# Substitutions in a nanobody against a Pseudomonas pilus formation protein

The nanobody covered a patch of strands, flanked by loops and helical segments, on the N-terminal region of a Pseudomonas pilus formation protein. All structures were computed, and each effect described here rests on a model's rating of the interface, not on a measurement.

Target: MKFHAWFLLLIIPAMSAHAEGRNIVVPHDPTGQHALVEKTGAPTNRIVVTRRESLLGVIYSKRVYNCANHTVNLVGTGSTLEIMESAQAVSGMGPVIRDSTAEYIQTEACS

Starting binder: QLQLQESGPGLVKPSETLSLTCTVSGGSISSYGDYWSWIRQPPGKGLEWIGHISYSRRTNYNPSLKNRVTISVDTSKNQFSLKLSSVTAADTAVYYCARLSINYDSAPSRGQGTLVTVSS

Modelled complex:
């Protein structure tokens, strides 16, 4: 005798988004914890979303890298992912500057 | 050099509105990607984030405070402000304004802080 069925186990859905993304060390920003949230796209149009968490709150940033020529564009930022995506700020592709935050993120973006 | 200076009354009566201004010098409050924040430290306690306003003028507030908080910008004076309504003694704290640059190319800048006491 016996039976048990009432147990639902849906753990998979939320994990497919790289939720616990890799920690990114940004040496000149020791008070912020940076994490990779999303990495998608081809190397010449690599999209990276990062989260910075500190006592000043949480901020998401979306960058587009061209890993072939080492250029980057910051295309969105916001305190939530939805605000980041809707920001639509556009500045244009520029070189990744040595010792910049964009360079430290590039290591993860282009690997 | 970017500098931030808090100003406003140091004493506020219960039930009134706490109002502080942060004057920014050495940089523009409208710079792309910057976040302008208010934080506070009650006596004997840790720092508490109140909220921020971004370069695009979007606000985000600490959920425990959000119904009482307004953060705004005066671009012509290069200032941003905090209003906290319906204060009680629990709102007594040192209040700081702060800037976080999107590039994080320097540590976040913070003002010296100003003590606000809520008392009859």
């Amino acid at each position: 005798m016996k039976f048990h069925a009432w147990f639902l186990l849906l753990i998979i859905p939320a994990m497919s988004a790289h939720a616990e993304g890799r920690n990114i060390v940004v040496p000149h920003d020791p008070t912020g914890q940076h994490a990779l949230v999303e990495k998608t796209g081809a190397p010449t149009n690599r999209i990276v979303v990062t989260r910075r968490e500190s006592l000043l709150g949480v901020i998401y940033s979306k960058r587009v890298y061209n890993c072939a020529n080492h250029t980057v564009n910051l295309v969105g930022t916001g305190s939530t992912l939805e605000i980041m995506e809707s920001a639509q700020a556009v500045s244009g592709m520029g070189p990744v500057i040595r010792d910049s935050t964009a360079e430290y993120i590039q290591t993860e973006a282009c690997s | 050099q970017l500098q931030l200076q808090e100003s406003g009354p140091g004493l506020v009566k219960p039930s009134e509105t706490l109002s502080l201004t942060c004057t920014v010098s050495g940089g523009s409050i409208s710079s792309y990607g910057d976040y302008w924040s208010w934080i506070r430290q009650p006596p004997g306690k840790g720092l508490e984030w109140i909220g921020h306003i971004s370069y695009s003028r979007r606000t985000n507030y600490n959920p425990s405070l959000k119904n009482r908080v307004t953060i705004s910008v005066d671009t012509s004076k290069n200032q941003f402000s905090l209003k906290l309504s319906s204060v009680t003694a629990a709102d007594t704290a040192v209040y700081y304004c702060a800037r976080l640059s999107i590039n994080y190319d320097s540590a976040p800048s913070r003002g010296q802080g100003t003590l606000v006491t809520v008392s009859s």

The target's strands presented Arg52, Ile59, Leu74 and Thr77 to the binder's CDR loops. Its loop at Leu55 and Leu56 met the binder's framework, while its His28 and Thr101 met CDR3. Each mutant was made from, and compared with, the current lead, initially the starting binder.

## 1. Serine 37 to arginine

Ser37 in CDR1 only grazed target Leu56. The variant was predicted to lose affinity. No reliable pose emerged, perhaps because arginine was too large for the space.

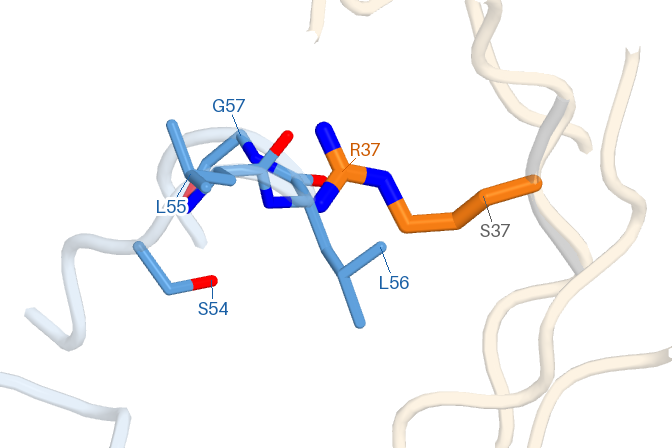
Serine 37 to arginine, overlaid on the earlier pose near target Leu55 and Leu56, with the old side chain gray, the new orange and target residues blue. In every panel, a dashed line is a polar contact in that particular model; the description keeps to bonds found in a majority of the models.

## 2. Arginine 58 to aspartate, asparagine 103 to serine, proline 108 to tyrosine

Arg58 in CDR2 contacted target Ile83 and Ser86; in CDR3, Asn103 bonded to target Thr101 and Pro108 rested on target Leu56. No net effect on predicted binding followed. The Ile83 and Leu56 contacts survived, and new packing elsewhere may have offset the lost bonds to Ser86 and Thr101.

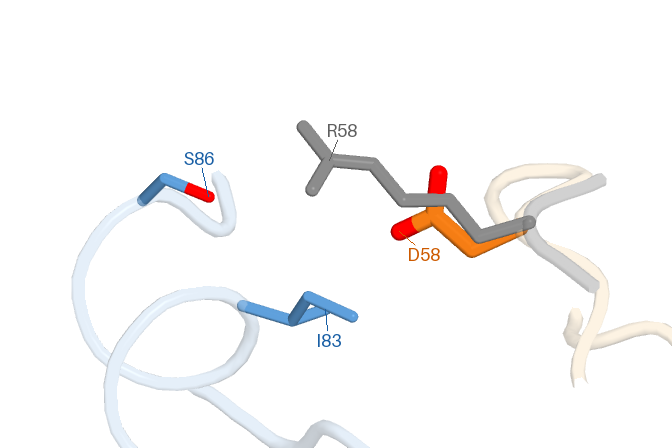
Arginine 58 to aspartate, with target Ile83 and Ser86.

## 3. Tyrosine 35 to isoleucine

Tyr35 in CDR1 lay against target Ile59 and Thr77, hydrogen bonding to Thr77 and the Gly78 backbone. The substitution pushed predicted binding downward. The pose became uncertain, suggesting that a branched side chain could not replace the flat ring.

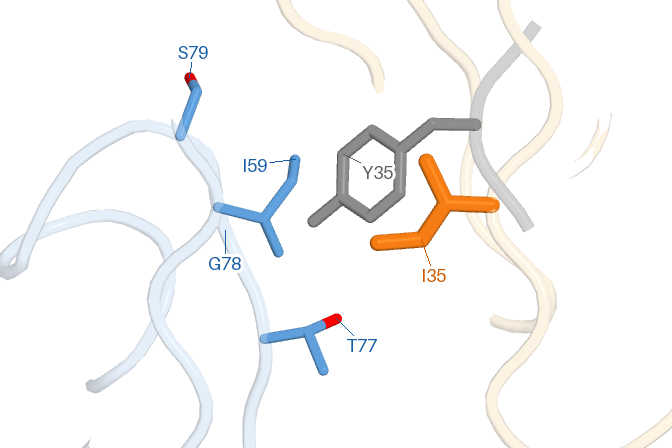
Tyrosine 35 to isoleucine, with target Ile59, Thr77 and Gly78.

## 4. Glycine 33 to glutamine, alanine 98 to phenylalanine, tyrosine 104 to glutamine

Binder Gly33 and Ala98 brushed target Thr77 and Leu56, respectively, while Tyr104 in CDR3 contacted target His28, His34, Arg52 and Thr101. The mutant was expected to bind less avidly than the current lead. It had no dependable pose, and no single substitution could be blamed.

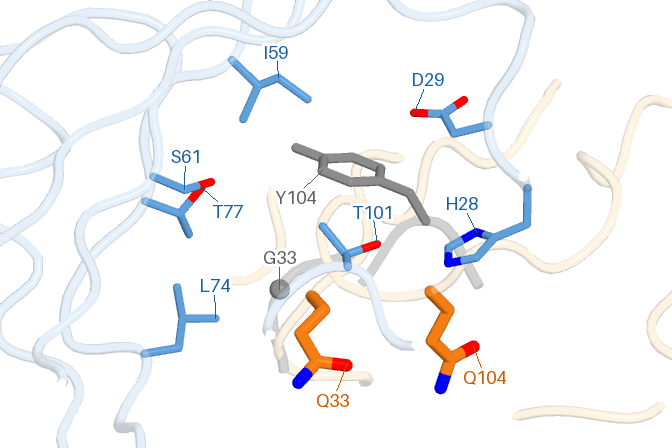
Tyrosine 104 and glycine 33 to glutamine, overlaid on the earlier pose near target His28, Thr77 and Thr101.

## 5. Asparagine 103 to methionine

The backbone of binder Asn103 hydrogen bonded to target Thr101. With methionine, modelled binding came out stronger, and this mutant became the current lead. Met103 only skimmed target Leu74, but binder Asp105 now packed against target Ser100 and bonded to Thr101. The benefit was probably indirect, through a repositioned CDR3.

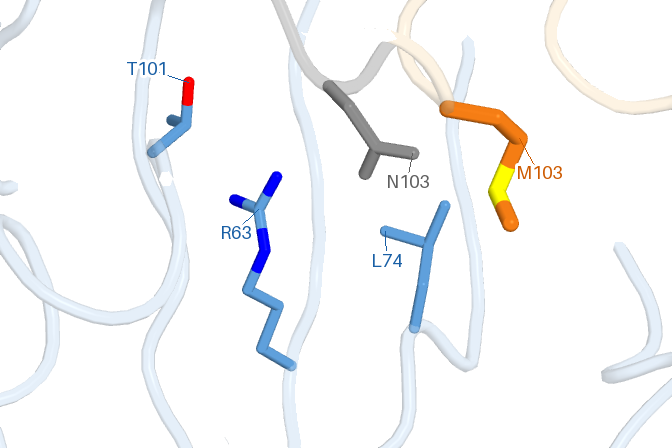
Asparagine 103 to methionine, with target Arg63, Leu74 and Thr101.

## 6. Tyrosine 32 to isoleucine, tyrosine 35 to histidine, asparagine 60 to tyrosine

Binder Tyr32 touched target Leu74, Tyr35 covered target Ile59, Thr77 and Gly78, and Asn60 in CDR2 met target Ser79. The variant was predicted to lose much affinity. It could not be placed reliably; a more polar ring at 35 was one possible cause.

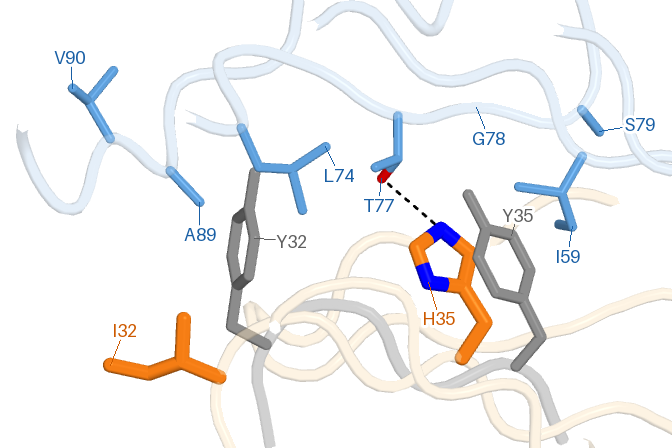
Tyrosine 35 to histidine and tyrosine 32 to isoleucine, with target Ile59, Leu74 and Thr77.

## 7. Histidine 52 to isoleucine, alanine 98 to leucine, isoleucine 102 to tyrosine

His52 in CDR2 lightly touched target Leu56, Val58, Ile59 and Ser79. In CDR3, Ala98 met target Leu56, and Ile102 met target Ile59 and Leu74. Severe impairment of predicted binding followed. No clear pose remained, possibly because the larger CDR3 residues crowded the interface.

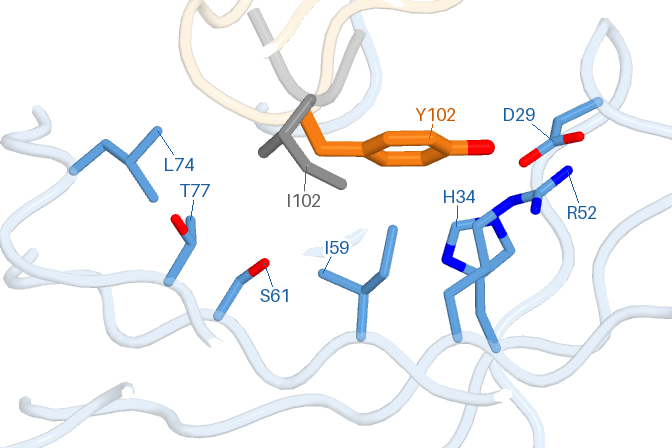
Isoleucine 102 to tyrosine, with target Ile59 and Leu74.

## 8. Serine 37 to methionine

Binder Ser37 still sat at the edge of target Leu56. Methionine pushed computed binding sharply downward. As with arginine, the pose was unresolved, pointing to size more than charge.

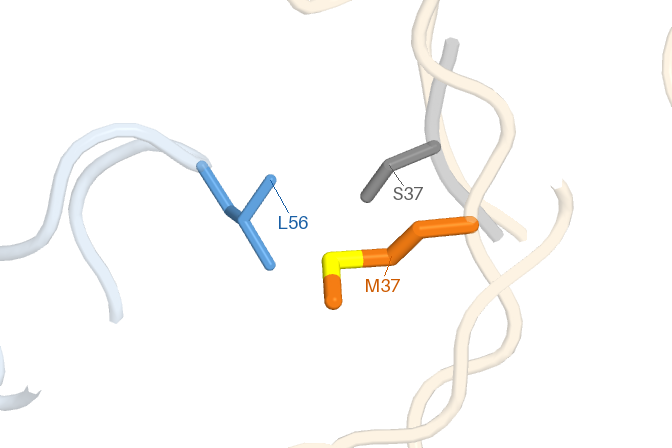
Serine 37 to methionine, with target Leu56.

## 9. Tyrosine 35 to phenylalanine

Binder Tyr35 combined ring packing with hydrogen bonds to target Thr77 and Gly78. The mutant was expected to bind more avidly and became the current lead. Phe35 gave up those bonds but still covered target Ile59, Thr77 and Gly78. The ring apparently mattered most; the hydroxyl's bonds may not have repaid the cost of shedding water.

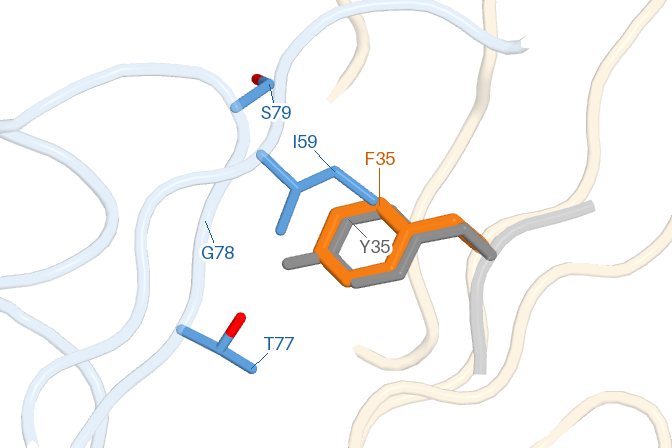
Tyrosine 35 to phenylalanine, with target Ile59, Thr77 and Gly78.

## 10. Asparagine 60 to threonine, leucine 100 to phenylalanine, serine 106 to asparagine

Binder Asn60 touched target Ser79; in CDR3, Leu100 lay against target Arg52 and Ile59, and Ser106 had no lasting contact. Predicted binding came out about equal to the current lead's. Thr60 added a hydrogen bond to target Ser79 and Phe100 kept leucine's partners, so an added bond did not guarantee a gain.

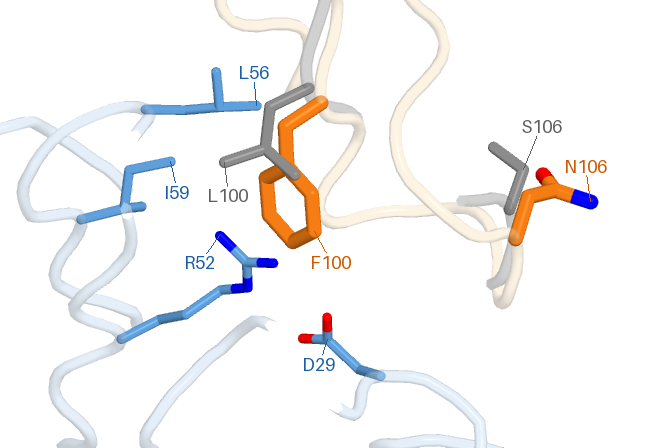
Leucine 100 to phenylalanine and serine 106 to asparagine, with target Asp29, Arg52 and Ile59.

## 11. Tyrosine 55 to glutamine

Tyr55 in CDR2 leaned on target Thr77. The variant was predicted to lose affinity. Gln55 found no stable partner, suggesting that the ring's packing had been useful.

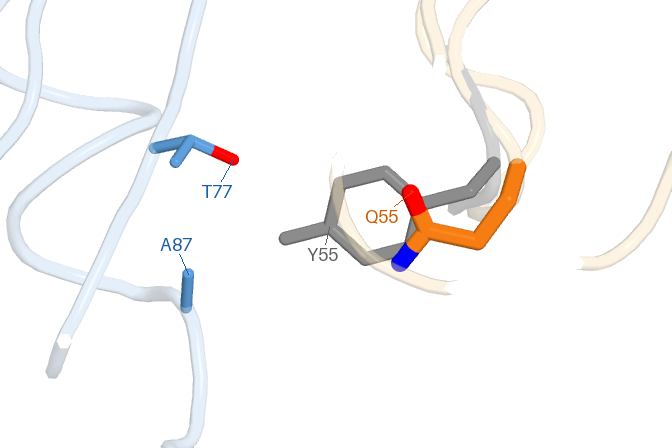
Tyrosine 55 to glutamine, with target Thr77 and Ala87.

## 12. Leucine 100 to aspartate

Binder Leu100 packed against target Arg52 and Ile59. A large impairment of modelled binding followed. Asp100 formed a salt bridge with Arg52 and touched target Leu56 but left Ile59. The ion pair probably could not pay for burying a charge among hydrophobic residues.

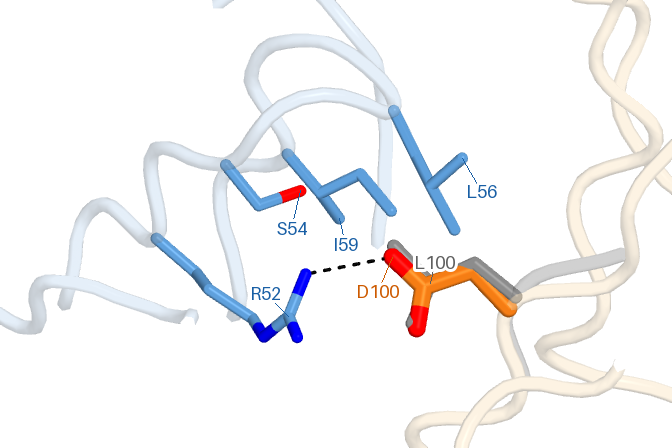
Leucine 100 to aspartate, with target Arg52, Leu56 and Ile59.

## 13. Phenylalanine 35 to tyrosine, asparagine 60 to threonine, serine 106 to proline

Binder Phe35 covered target Ile59, Thr77 and Gly78, Asn60 met target Ser79, and Ser106 lacked a steady partner. The substitutions pushed predicted binding far downward. Tyr35 and Thr60 both added hydrogen bonds, so contacts did not explain the drop. The restored hydroxyl likely contributed, and proline may have constrained CDR3.

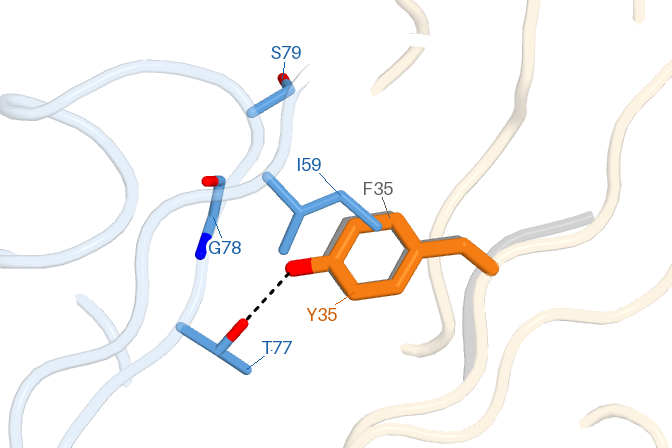
Phenylalanine 35 to tyrosine, with target Ile59, Thr77 and Gly78.

## 14. Aspartate 105 to tyrosine

Asp105 in CDR3 hydrogen bonded to target His28 and Thr101 and touched Ser100. The mutant was expected to bind far less avidly. Tyr105 still packed against target His28 and Ser100 but lost the hydrogen bonds, the likely source of the penalty.

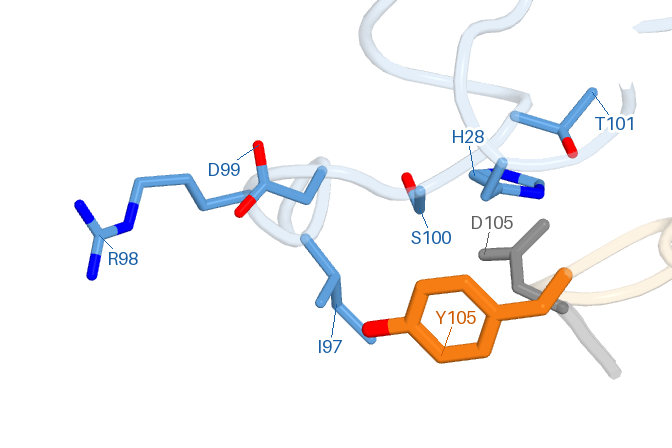
Aspartate 105 to tyrosine, with target His28, Ser100 and Thr101.

## 15. Aspartate 105 to lysine

Binder Asp105 linked target His28 and Thr101. With lysine, computed binding came out weaker. Lys105 touched His28 and formed a salt bridge with target Asp99, while neighboring binder residues bonded to Thr101, apparently only partial compensation for aspartate's bonds.

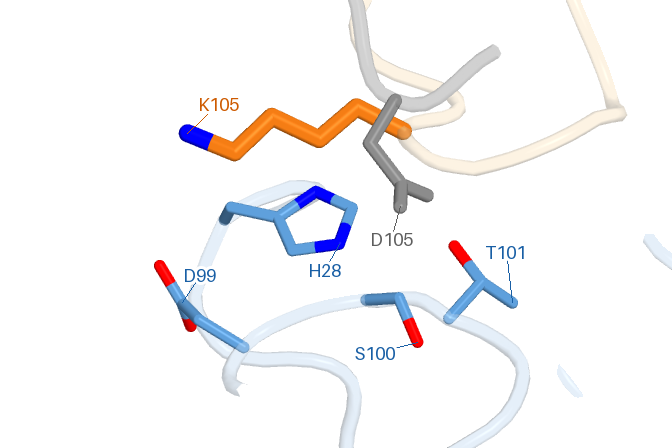
Aspartate 105 to lysine, with target His28, Asp99 and Thr101.

## 16. Tyrosine 55 to phenylalanine

Binder Tyr55 rested on target Thr77. The variant was predicted to keep the affinity of the current lead, which stayed unchanged. Phe55 preserved the contact that glutamine had lost, suggesting that the ring sufficed.

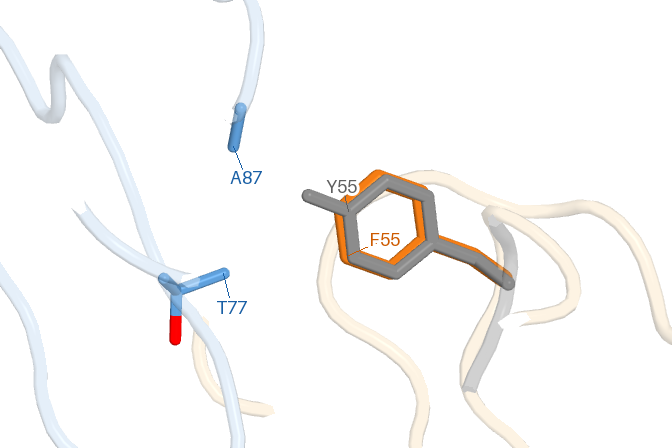
Tyrosine 55 to phenylalanine, with target Thr77 and Ala87.

## 17. Phenylalanine 35 to tyrosine, serine 37 to phenylalanine, isoleucine 102 to asparagine

Binder Phe35 and Ile102 covered the target's strands around Ile59, and Ser37 bordered target Leu56. Severe impairment of predicted binding followed. No trustworthy pose emerged. Bulk at 37 and the hydroxyl at 35 had each been disfavored alone, leaving asparagine's share unknown.

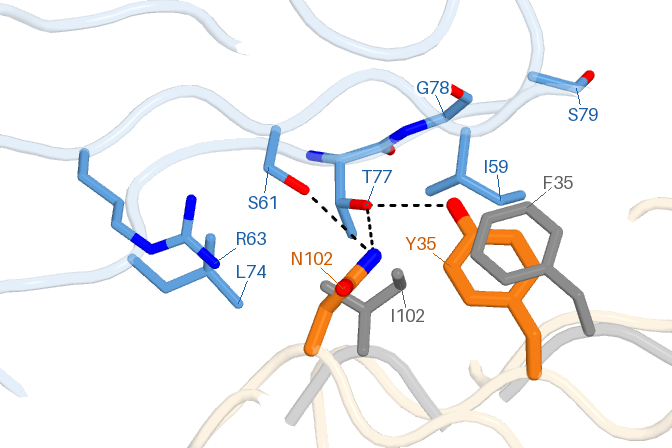
Phenylalanine 35 to tyrosine and isoleucine 102 to asparagine, with target Ile59, Leu74 and Thr77.

## 18. Leucine 100 to phenylalanine, isoleucine 102 to valine, tyrosine 104 to glutamate

Binder Leu100 touched target Arg52 and Ile59, Ile102 touched target Ile59 and Leu74, and Tyr104 no longer held a steady contact. The substitutions pushed predicted binding sharply upward, and the mutant became the current lead. Phe100 kept leucine's partners, Val102 shifted onto target Leu74 and Thr77, and Glu104 made no lasting contact. The smaller valine may have accommodated phenylalanine, which had brought no net gain in mutant 10, but no substitution was isolated.

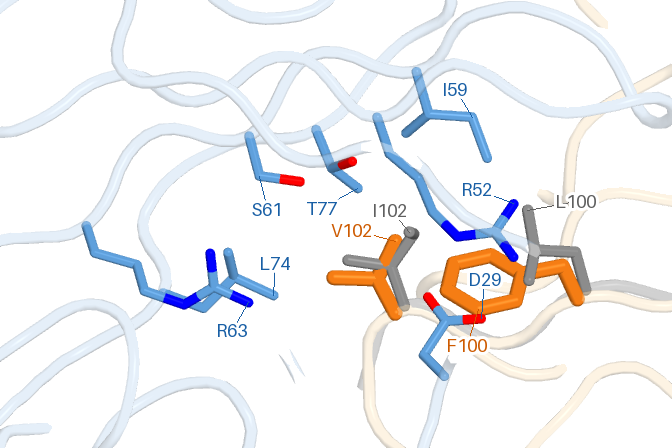
Isoleucine 102 to valine and leucine 100 to phenylalanine, with target Arg52, Ile59, Leu74 and Thr77.

## 19. Phenylalanine 100 to glutamine

Binder Phe100 lay against target Arg52 and Ile59. The mutant was expected to bind less avidly. Gln100 touched target Leu56 and Ile59 but lost Arg52. Like aspartate, it suggested that this site preferred a hydrophobic residue.

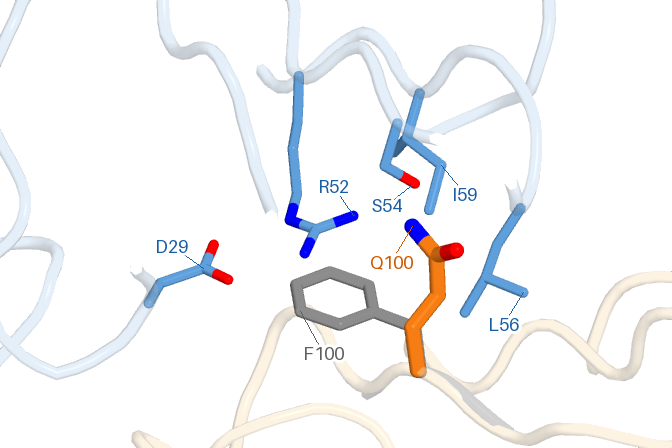
Phenylalanine 100 to glutamine, with target Arg52, Leu56 and Ile59.

## What the target wanted from a binder

Mutant 18 was the best design, carrying Phe35, Phe100, Val102, Met103 and Glu104. Its interface was modelled with confidence, and its predicted binding far exceeded the starting binder's.

Final binder: QLQLQESGPGLVKPSETLSLTCTVSGGSISSYGDFWSWIRQPPGKGLEWIGHISYSRRTNYNPSLKNRVTISVDTSKNQFSLKLSSVTAADTAVYYCARFSVMEDSAPSRGQGTLVTVSS

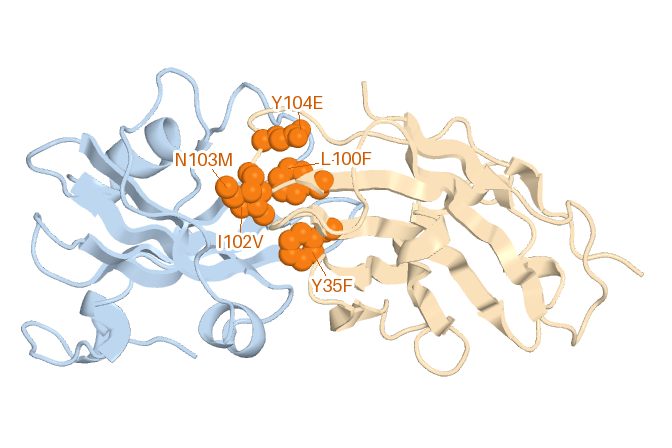
The final complex, with the target pale blue, the binder pale orange and side chains that differ from the start as orange spheres.

The predictions favored hydrophobic cover over the target's strands: phenylalanine at binder position 35, an aromatic ring at 55, and leucine or phenylalanine at 100, with the best design combining Phe100 with Val102 and Glu104. They also favored methionine at 103 and a hydrogen-bonding aspartate at 105, facing target His28 and Thr101. Beside target Leu56, which met the binder's unvaried Ile39 and Trp49, they preferred a small residue at 37.

They disfavored bulk at 37, polar or charged residues at 100, loss of the rings at 35 and 55, and tyrosine or lysine at 105. A new salt bridge or hydrogen bond was not by itself a sign of stronger predicted binding.